# Side-chain changes in a minibinder against a Paenibacillus rhamnosidase domain

The starting design was a 73-residue minibinder that set two helices and a strand against its target, an alpha-L-rhamnosidase C-terminal domain-containing protein from an unclassified Paenibacillus.

Target sequence: MNSFNHYAYGAIGEWLYRYVAGIRSDEHQPGFHVVHIEPQPGPGLDWVEASMETMYGQVTSSWHRLADNEMEIRVHFPANTKGTVRLPGAGTQIVLEHGEPLDQVSEVQGIRSIKNDVQITLGSGSYQFTYKYSTTKKERNVQEPTLTESV

Starting binder: NDEEDLKELKKAMKKFKFLQEKFKEKNPGEGHFPFHLKFHLSDDDDFDEKDYEKFDEKEFKPMEELFKKFYSQ

The two are predicted to dock like this:
């Protein structure tokens, strides 16, 4: 592997890691004590699985496009960490955590809508979120909200 | 256009996957990267290893622009 291939491998890896899987440390408390996970399921990918070793342990973020436009997002916050997970396209969807509605999950400390997404504040632990992912509906509403209804 | 840009992005991702596998074969205990990464491309049954053995520098520079396009907005 020549030096350019090594550079390219690192650059693409960082893109997948920091943006597609979305593992980021908090800007005000750096060092991964507070972790923000903001996956960006881009076109062309069926799933991504990423983990990072931190001084607190392993932080994990994965997402999978499942059948029937379902999105599965799994995260792990190591002991003595906390943070948020931003679920893309979940803004009007029923979100389940290990099959339970969010309002029945005691580890959920907050739920906030951000545009078409839902941000969930969590303590340490492993979480599995599922919801209907509406990329087709989102594109139709964003690109043609007036064309569909005002024509 | 965006459709052509997506094709180029998927090409770059296929090259990365190939290089990742070759890097692991050559260096099984190398590089303590503090992260692990796996992924699956949605449409990759046309993969030809000869086309993806290494990045051409001319191909990679447009990829950086594609990266910025998808993540700067």
């Amino acid at each position: 592997m020549n030096s350019f291939n090594h550079y390219a491998y690192g650059a693409i890896g960082e893109w997948l890691y920091r943006y597609v899987a979305g593992i980021r440390s908090d800007e005000h408390q750096p060092g991964f004590h507070v972790v923000h996970i903001e996956p960006q399921p881009g076109p062309g990918l069926d799933w991504v699985e990423a983990s990072m070793e931190t001084m607190y342990g392993q932080v994990t973020s994965s997402w999978h496009r499942l059948a029937d436009n379902e999105m599965e997002i799994r995260v792990h916050f190591p002991a003595n960490t906390k943070g948020t997970v931003r679920l893309p396209g979940a803004g009007t969807q029923i979100v389940l955590e290990h099959g339970e509605p969010l309002d029945q999950v005691s580890e959920v400390q907050g739920i906030r809508s951000i545009k078409n997404d839902v941000q969930i504040t969590l303590g340490s632990g492993s979480y599995q979120f599922t919801y209907k992912y509406s990329t087709t509906k989102k594109e139709r509403n964003v690109q043609e909200p007036t064309l569909t209804e005002s024509v | 256009n965006d459709e052509e840009d997506l094709k180029e992005l998927k090409k770059a991702m296929k090259k990365f996957k190939f290089l990742q596998e070759k890097f692991k074969e050559k260096n099984p205990g190398e590089g303590h990267f503090p992260f692990h990464l796996k992924f699956h491309l949605s449409d990759d049954d046309d993969f030809d290893e000869k086309d993806y053995e290494k990045f051409d520098e001319k191909e990679f520079k447009p990829m950086e622009e594609l990266f910025k396009k998808f993540y700067s907005q």

The binder's strand, around H36 to H40, paired backbone to backbone with the target strand running from D46 to E53. Its first helix reached from the target's P43–L45 loop to the helical surface around target Y9, while its third helix covered target F4, I12 and W15. All structures and binding outcomes here were computed, not measured. Each new design was made from, and compared with, the best so far, called the working design.

## F39V+L41Y

Binder F39, on the strand, lay against target L16, L45 and V48, and binder L41 touched target L45. The predicted call on F39V+L41Y was weaker binding. No reliable pose emerged. Valine may have left a hydrophobic hollow unfilled, or tyrosine may have crowded the loop.

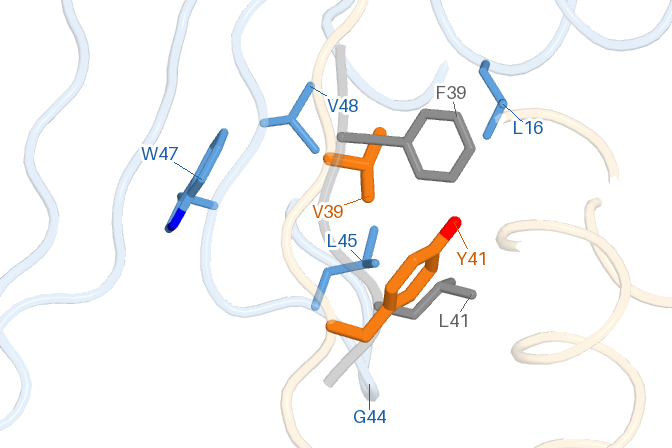
F39V+L41Y near target L16, L45 and V48, with old side chains gray, new ones orange and target residues blue. In every panel, a dashed line is a polar contact in that particular model; the description keeps to bonds found in a majority of the models.

## L19I+E64K+Y71M

Binder L19 touched target M1 and N5, E64 had no lasting partner, and Y71 rested on target Y19, V20 and Q40. By the model's reckoning, this variant was a weaker binder than the working design. It could not be placed with confidence. Isoleucine's branching near the backbone and the loss of tyrosine's ring were both plausible causes.

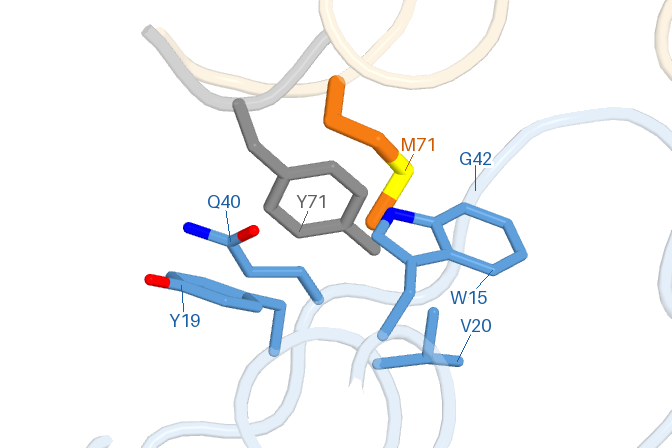
Y71M, laid onto the earlier design's pose, near target Y19, V20 and Q40.

## E64K

Binder E64, in the third helix, made no consistent contact with the target. With E64K introduced alone, binding was predicted to stay about the same, and the change was not kept. Lysine found no partner either, although binder F33 picked up target G10. This cast suspicion for the previous result on L19I or Y71M.

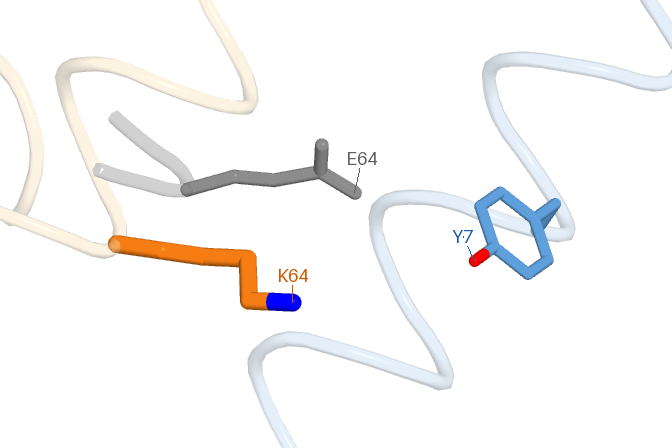
E64K and target Y7.

## H40F

Binder H40 paired through its backbone with target D46 and W47, lay against both, and made a further hydrogen bond to D46. Once H40F was made, the modelled grip was looser, and no dependable pose remained. A wholly nonpolar ring may have been a poor neighbor for the aspartate.

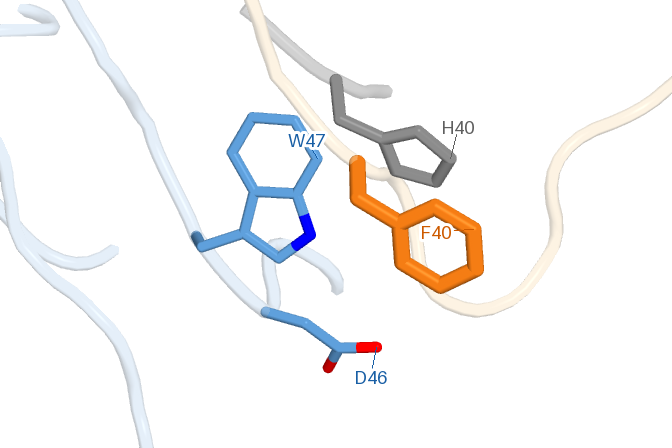
H40F beside target D46 and W47.

## F16Y+H40K+L41V

Binder F16 sat among target Y9, I12, G13 and L16, with H40 on target D46 and W47 and L41 on target L45. Carrying all three changes, the binder was predicted to attach more firmly, and this became the working design.

Binder Y16 kept the ring's contacts and added hydrogen bonds to the backbone of target Y9 and G13, an appealing explanation, though not an isolated one. Binder K40 preserved the strand pairing without histidine's extra bond to target D46, so that bond seemed dispensable. Binder V41 only grazed the target.

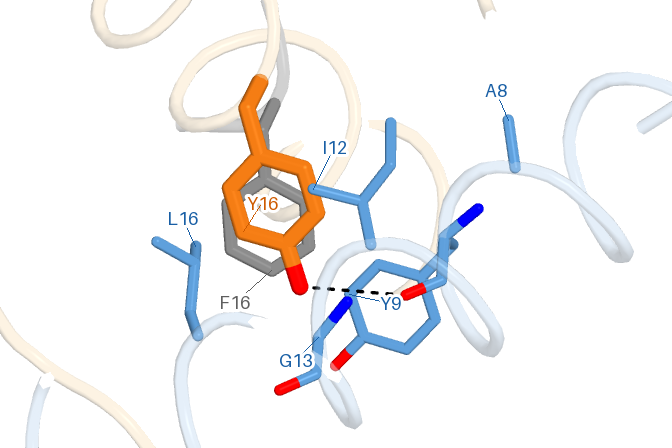
F16Y among target Y9, I12, G13 and L16.

## L37V

Binder L37, midway along the strand, contacted target L16 and A50. The L37V variant outperformed the working design in predicted binding and replaced it. Valine kept target L16 and traded A50 for Y17, while binder P34 gained target M52 and binder F35 gained target G10. A shorter side chain, well suited to strands, probably let this stretch settle closer.

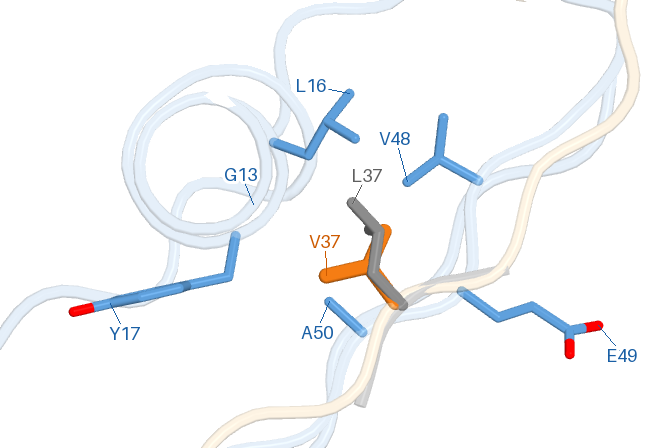
L37V near target L16, Y17 and A50.

## K10E+F23K

In the binder's first helix, K10 touched target G44, and F23 now lay against target H6 and Y9. The model's call on K10E+F23K was weaker binding. Glutamate still reached target G44, while the new lysine touched target M1 and Y9 but not H6. Binder L19 also lost target Y9. Removing a ring from this aromatic cluster was a likely cost, though the charge reversal may have contributed.

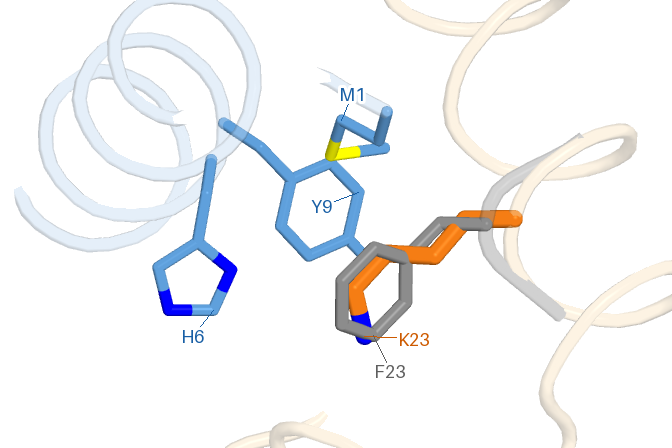
F23K near target M1, H6 and Y9.

## M63L+F67L

In the binder's third helix, M63 touched target I12 and F67 touched target W15. The model rated M63L+F67L a stronger binder, and both changes were carried forward. Binder L63 kept target I12, while L67 spanned target I12, W15 and L16, suggesting that leucine fitted this hydrophobic face better than a flat ring. Elsewhere, binder K38 formed a salt bridge with target E49.

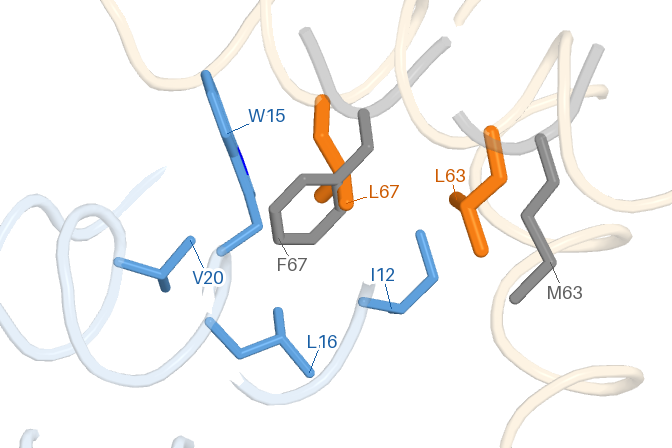
M63L+F67L near target I12, W15 and L16.

## K38Y+F39L

Binder K38 lay across target W47 and held target E49 by backbone pairing and the salt bridge; binder F39 contacted target L16 and V48. With K38Y+F39L introduced, binding was expected to weaken. Tyrosine kept the tryptophan contact and the pairing but lost the salt bridge, and leucine merely brushed its neighbors. Both designs that shrank binder F39 had fared worse, hinting that its bulk mattered, although neither changed it alone.

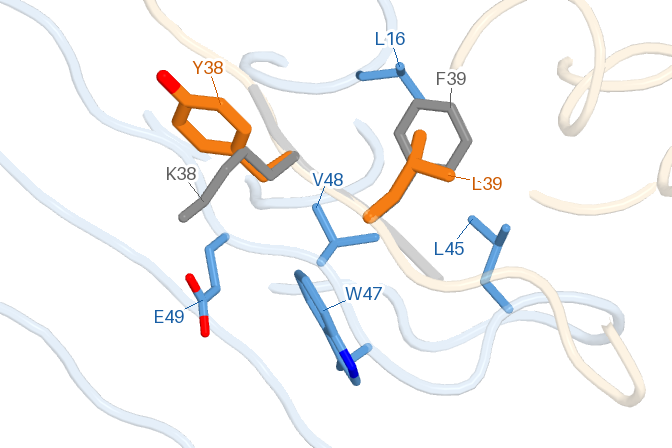
K38Y+F39L near target L16, W47, V48 and E49.

## K38R+L67T

Binder K38 engaged target W47 and E49, and binder L67 covered target I12, W15 and L16. Once K38R+L67T was made, the predicted hold on the target loosened. Arginine reproduced lysine's contacts, salt bridge included. Threonine retained only target W15, and binder F60 lost target A8, so the small polar residue on a hydrophobic face was the likelier cause.

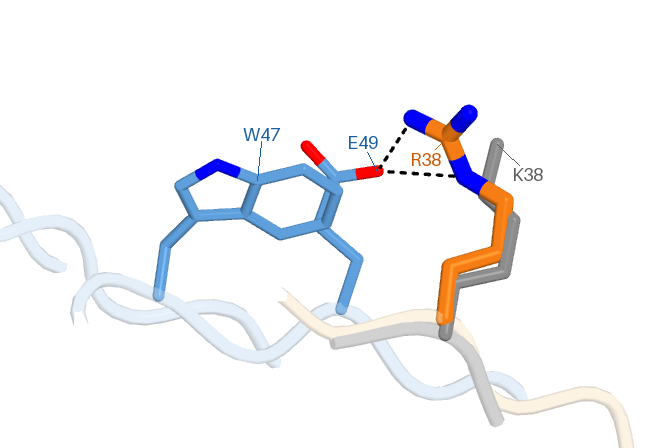
K38R beside target W47 and E49.

## D56N

Binder D56, in the loop before the third helix, only skimmed target F4. Carrying D56N, the binder was predicted to attach about as firmly, and the working design stayed as it was. Asparagine made the same glancing contact, so the charge here seemed to matter little.

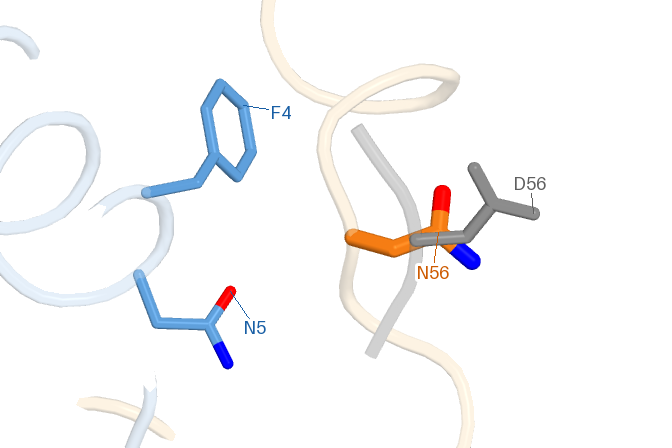
D56N near target F4 and N5.

## A12L+S42P

Binder A12 had no steady partner on the target. Binder S42, just past the strand, touched target G44 and hydrogen-bonded to its backbone and to target D46. In modelled binding, A12L+S42P outperformed the working design and took its place.

Proline gave up those hydrogen bonds but nestled against target G44, L45 and D46, and binder F39 regained target L45. Its ring may have stiffened the loop in a suitable shape. Binder L12 made no lasting target contact, though it could have helped by stabilizing its helix.

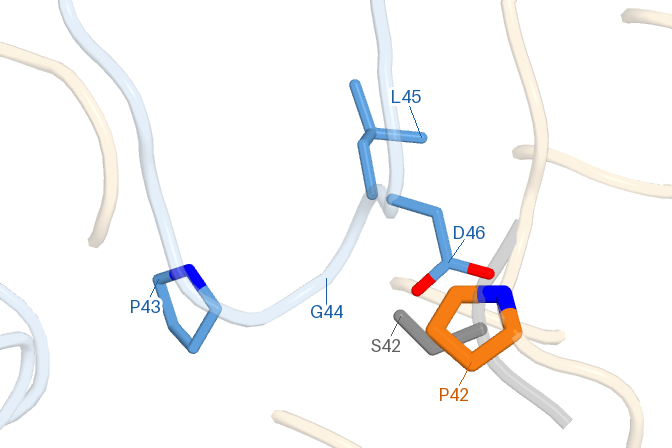
S42P against target G44, L45 and D46.

## H36E+D56T+S72L

Binder H36 paired through its backbone with target S51, D56 grazed target F4, and S72 had no steady contact. The computed verdict on the three changes was weaker binding. Glutamate kept the pairing, threonine still grazed, and leucine reached target W15 and Y19. However, binder K38 lost its salt bridge to target E49, and binder E30 lost a hydrogen bond it had been making to target Y9. The new glutamate, two places along the strand, may have competed for the lysine.

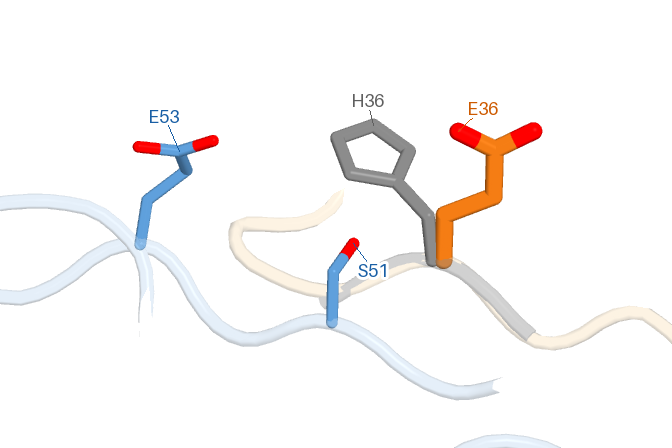
H36E near target S51 and E53.

## Q20L

Binder Q20 rested against target Y9. By the model's estimate, Q20L was a weaker binder than the working design. Leucine still touched the tyrosine, but the bond from binder E30 to target Y9 disappeared, as did the contacts of binder L19 with target N5 and binder F55 with target F4. Glutamine's amide may have supported a polar setting around the tyrosine's hydroxyl.

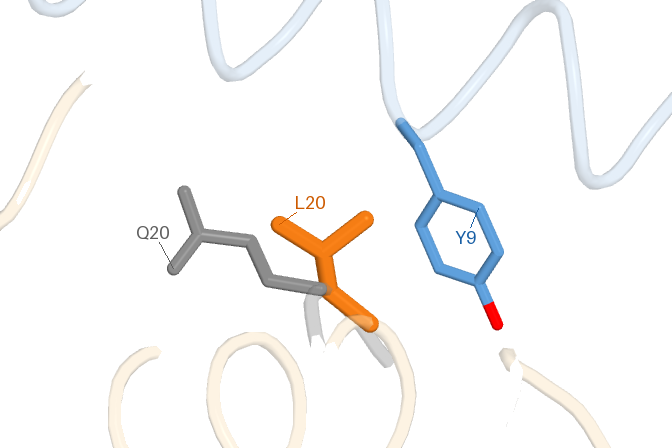
Q20L beside target Y9.

## L19N

Binder L19 lay against target N5 and Y9. With L19N introduced, predicted binding weakened. Asparagine still touched target Y9 and made a backbone hydrogen bond with it, but left target N5. The contacts of binder E30 with target Y9 and binder F55 with target F4 also went. The new bond apparently did not repay the loss of leucine's fit.

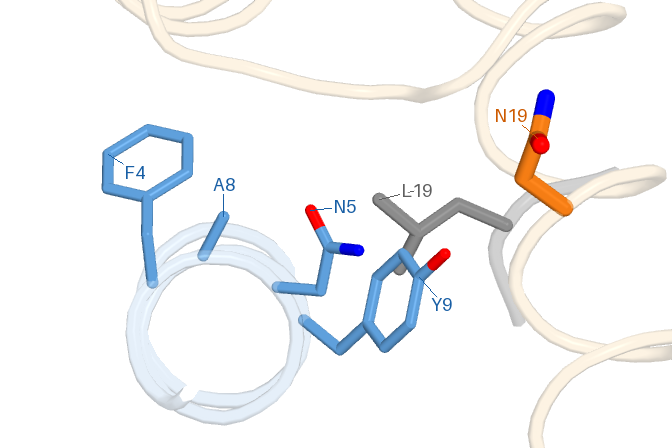
L19N among target F4, N5, A8 and Y9.

## L19N+D56T

This design altered both binder L19, on target N5 and Y9, and binder D56, at the edge of target F4. Once both changes were made, the modelled grip was looser than the working design's. Binder N19 had only its hydrogen bond to target Y9, binder T56 scarcely met the target, and binder F23 lost target H6. Threonine evidently offered no rescue.

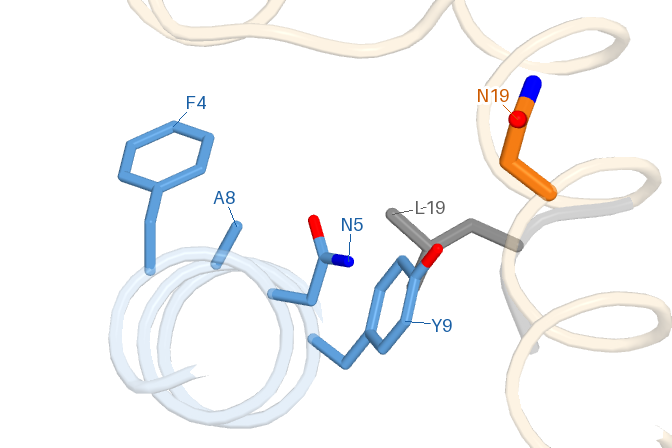
L19N with target F4, N5, A8 and Y9.

## E3K+L19N

Binder E3 had no regular target contact, whereas L19 touched target N5 and Y9. Carrying E3K+L19N, the binder was expected to attach less firmly. The lysine found no partner, and binder F23, E30 and F55 lost the same contacts as in the previous design. L19N alone was probably enough to explain the outcome.

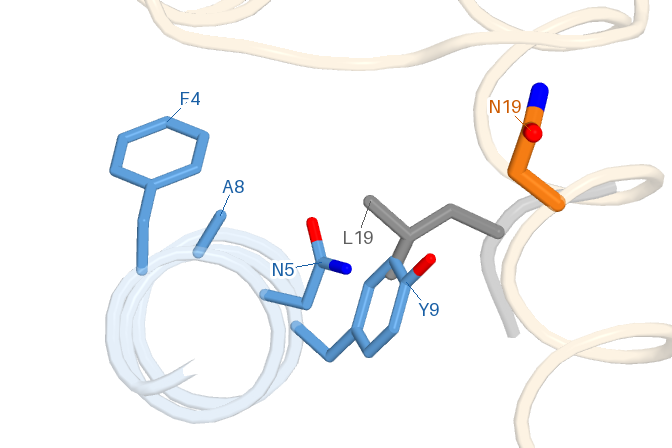
L19N near target F4, N5, A8 and Y9.

## Q20L+H36E

Binder Q20 touched target Y9, and binder H36 paired with target S51. Together, Q20L+H36E underperformed the working design in predicted binding. Both direct contacts survived, but the losses seen with Q20L at target N5 and Y9 recurred. The salt bridge from binder K38 to target E49 vanished again, supporting the idea that H36E disturbed it.

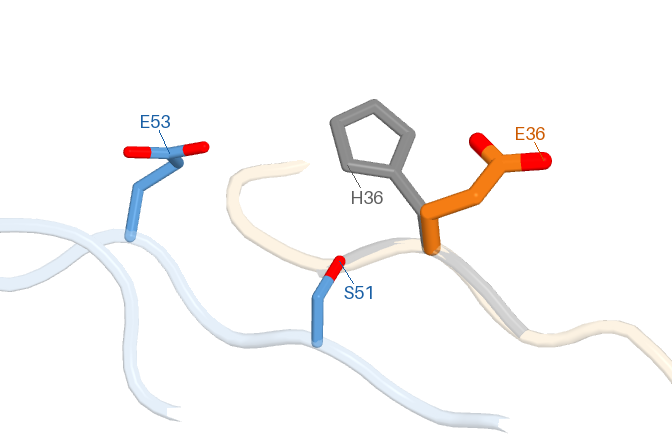
H36E beside target S51 and E53.

## L6H+K10L+E57D

Binder L6, K10 and E57 touched target P43, G44 and F4, respectively. The predicted call on changing all three was weaker binding. Each replacement kept its partner, and histidine added a hydrogen bond to the backbone of target P43. Binder P42 lost target G44 and binder E30 lost target Y9, but the contacts did not single out a cause.

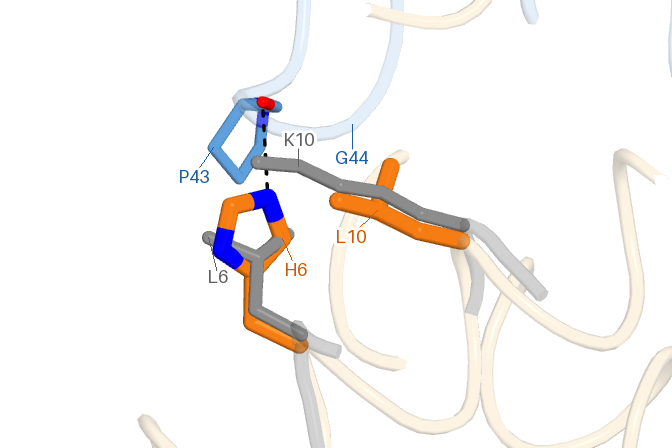
L6H+K10L near target P43 and G44.

## The final design and what the target wants

The best design overall carried A12L+F16Y+L37V+H40K+L41V+S42P+M63L+F67L. It was predicted to bind far better than the start, with a confidently modelled interface.

Final binder: NDEEDLKELKKLMKKYKFLQEKFKEKNPGEGHFPFHVKFKVPDDDDFDEKDYEKFDEKEFKPLEELLKKFYSQ

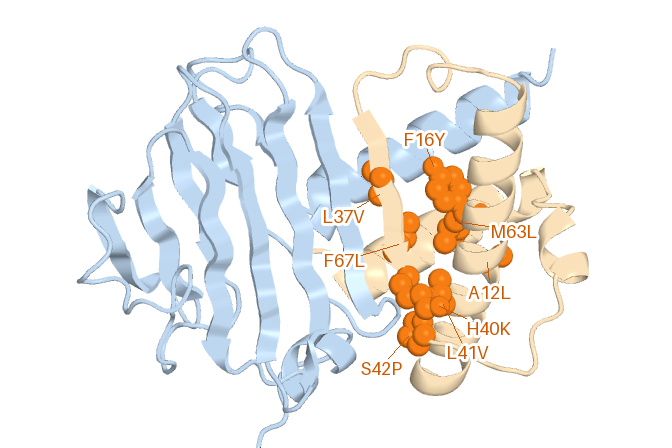
The final complex, target pale blue and binder pale orange, with side chains that differ from the start as orange spheres.

The predictions favored a binder strand paired along target D46 to E53, with side chains sized to the surface beside it: a compact valine at binder position 37 and a full phenylalanine at 39. Lysine at 38 could lie over target W47 while bridging to E49, lysine or histidine was acceptable at 40, and proline suited the loop at 42.

Around target Y9, they favored tyrosine at binder position 16, able both to pack and to bond to the target's backbone, along with L19, Q20 and F23. The target's hydrophobic face from F4 to W15 was covered by binder F55 and F60 and by leucines at 63 and 67, while binder Y71 anchored against the target's P41–L45 loop. Only L37V was shown to improve predicted binding by itself; the other retained changes came in groups.

The clearest things to avoid, by these predictions, were asparagine at binder position 19, leucine at 20 and phenylalanine at 40. Smaller residues at 39, lysine at 23, glutamate at 36 and threonine at 67 were suspect, though never tried alone. Changing charge at peripheral positions 56 and 64 brought no predicted gain, and an added hydrogen bond was no guarantee of one.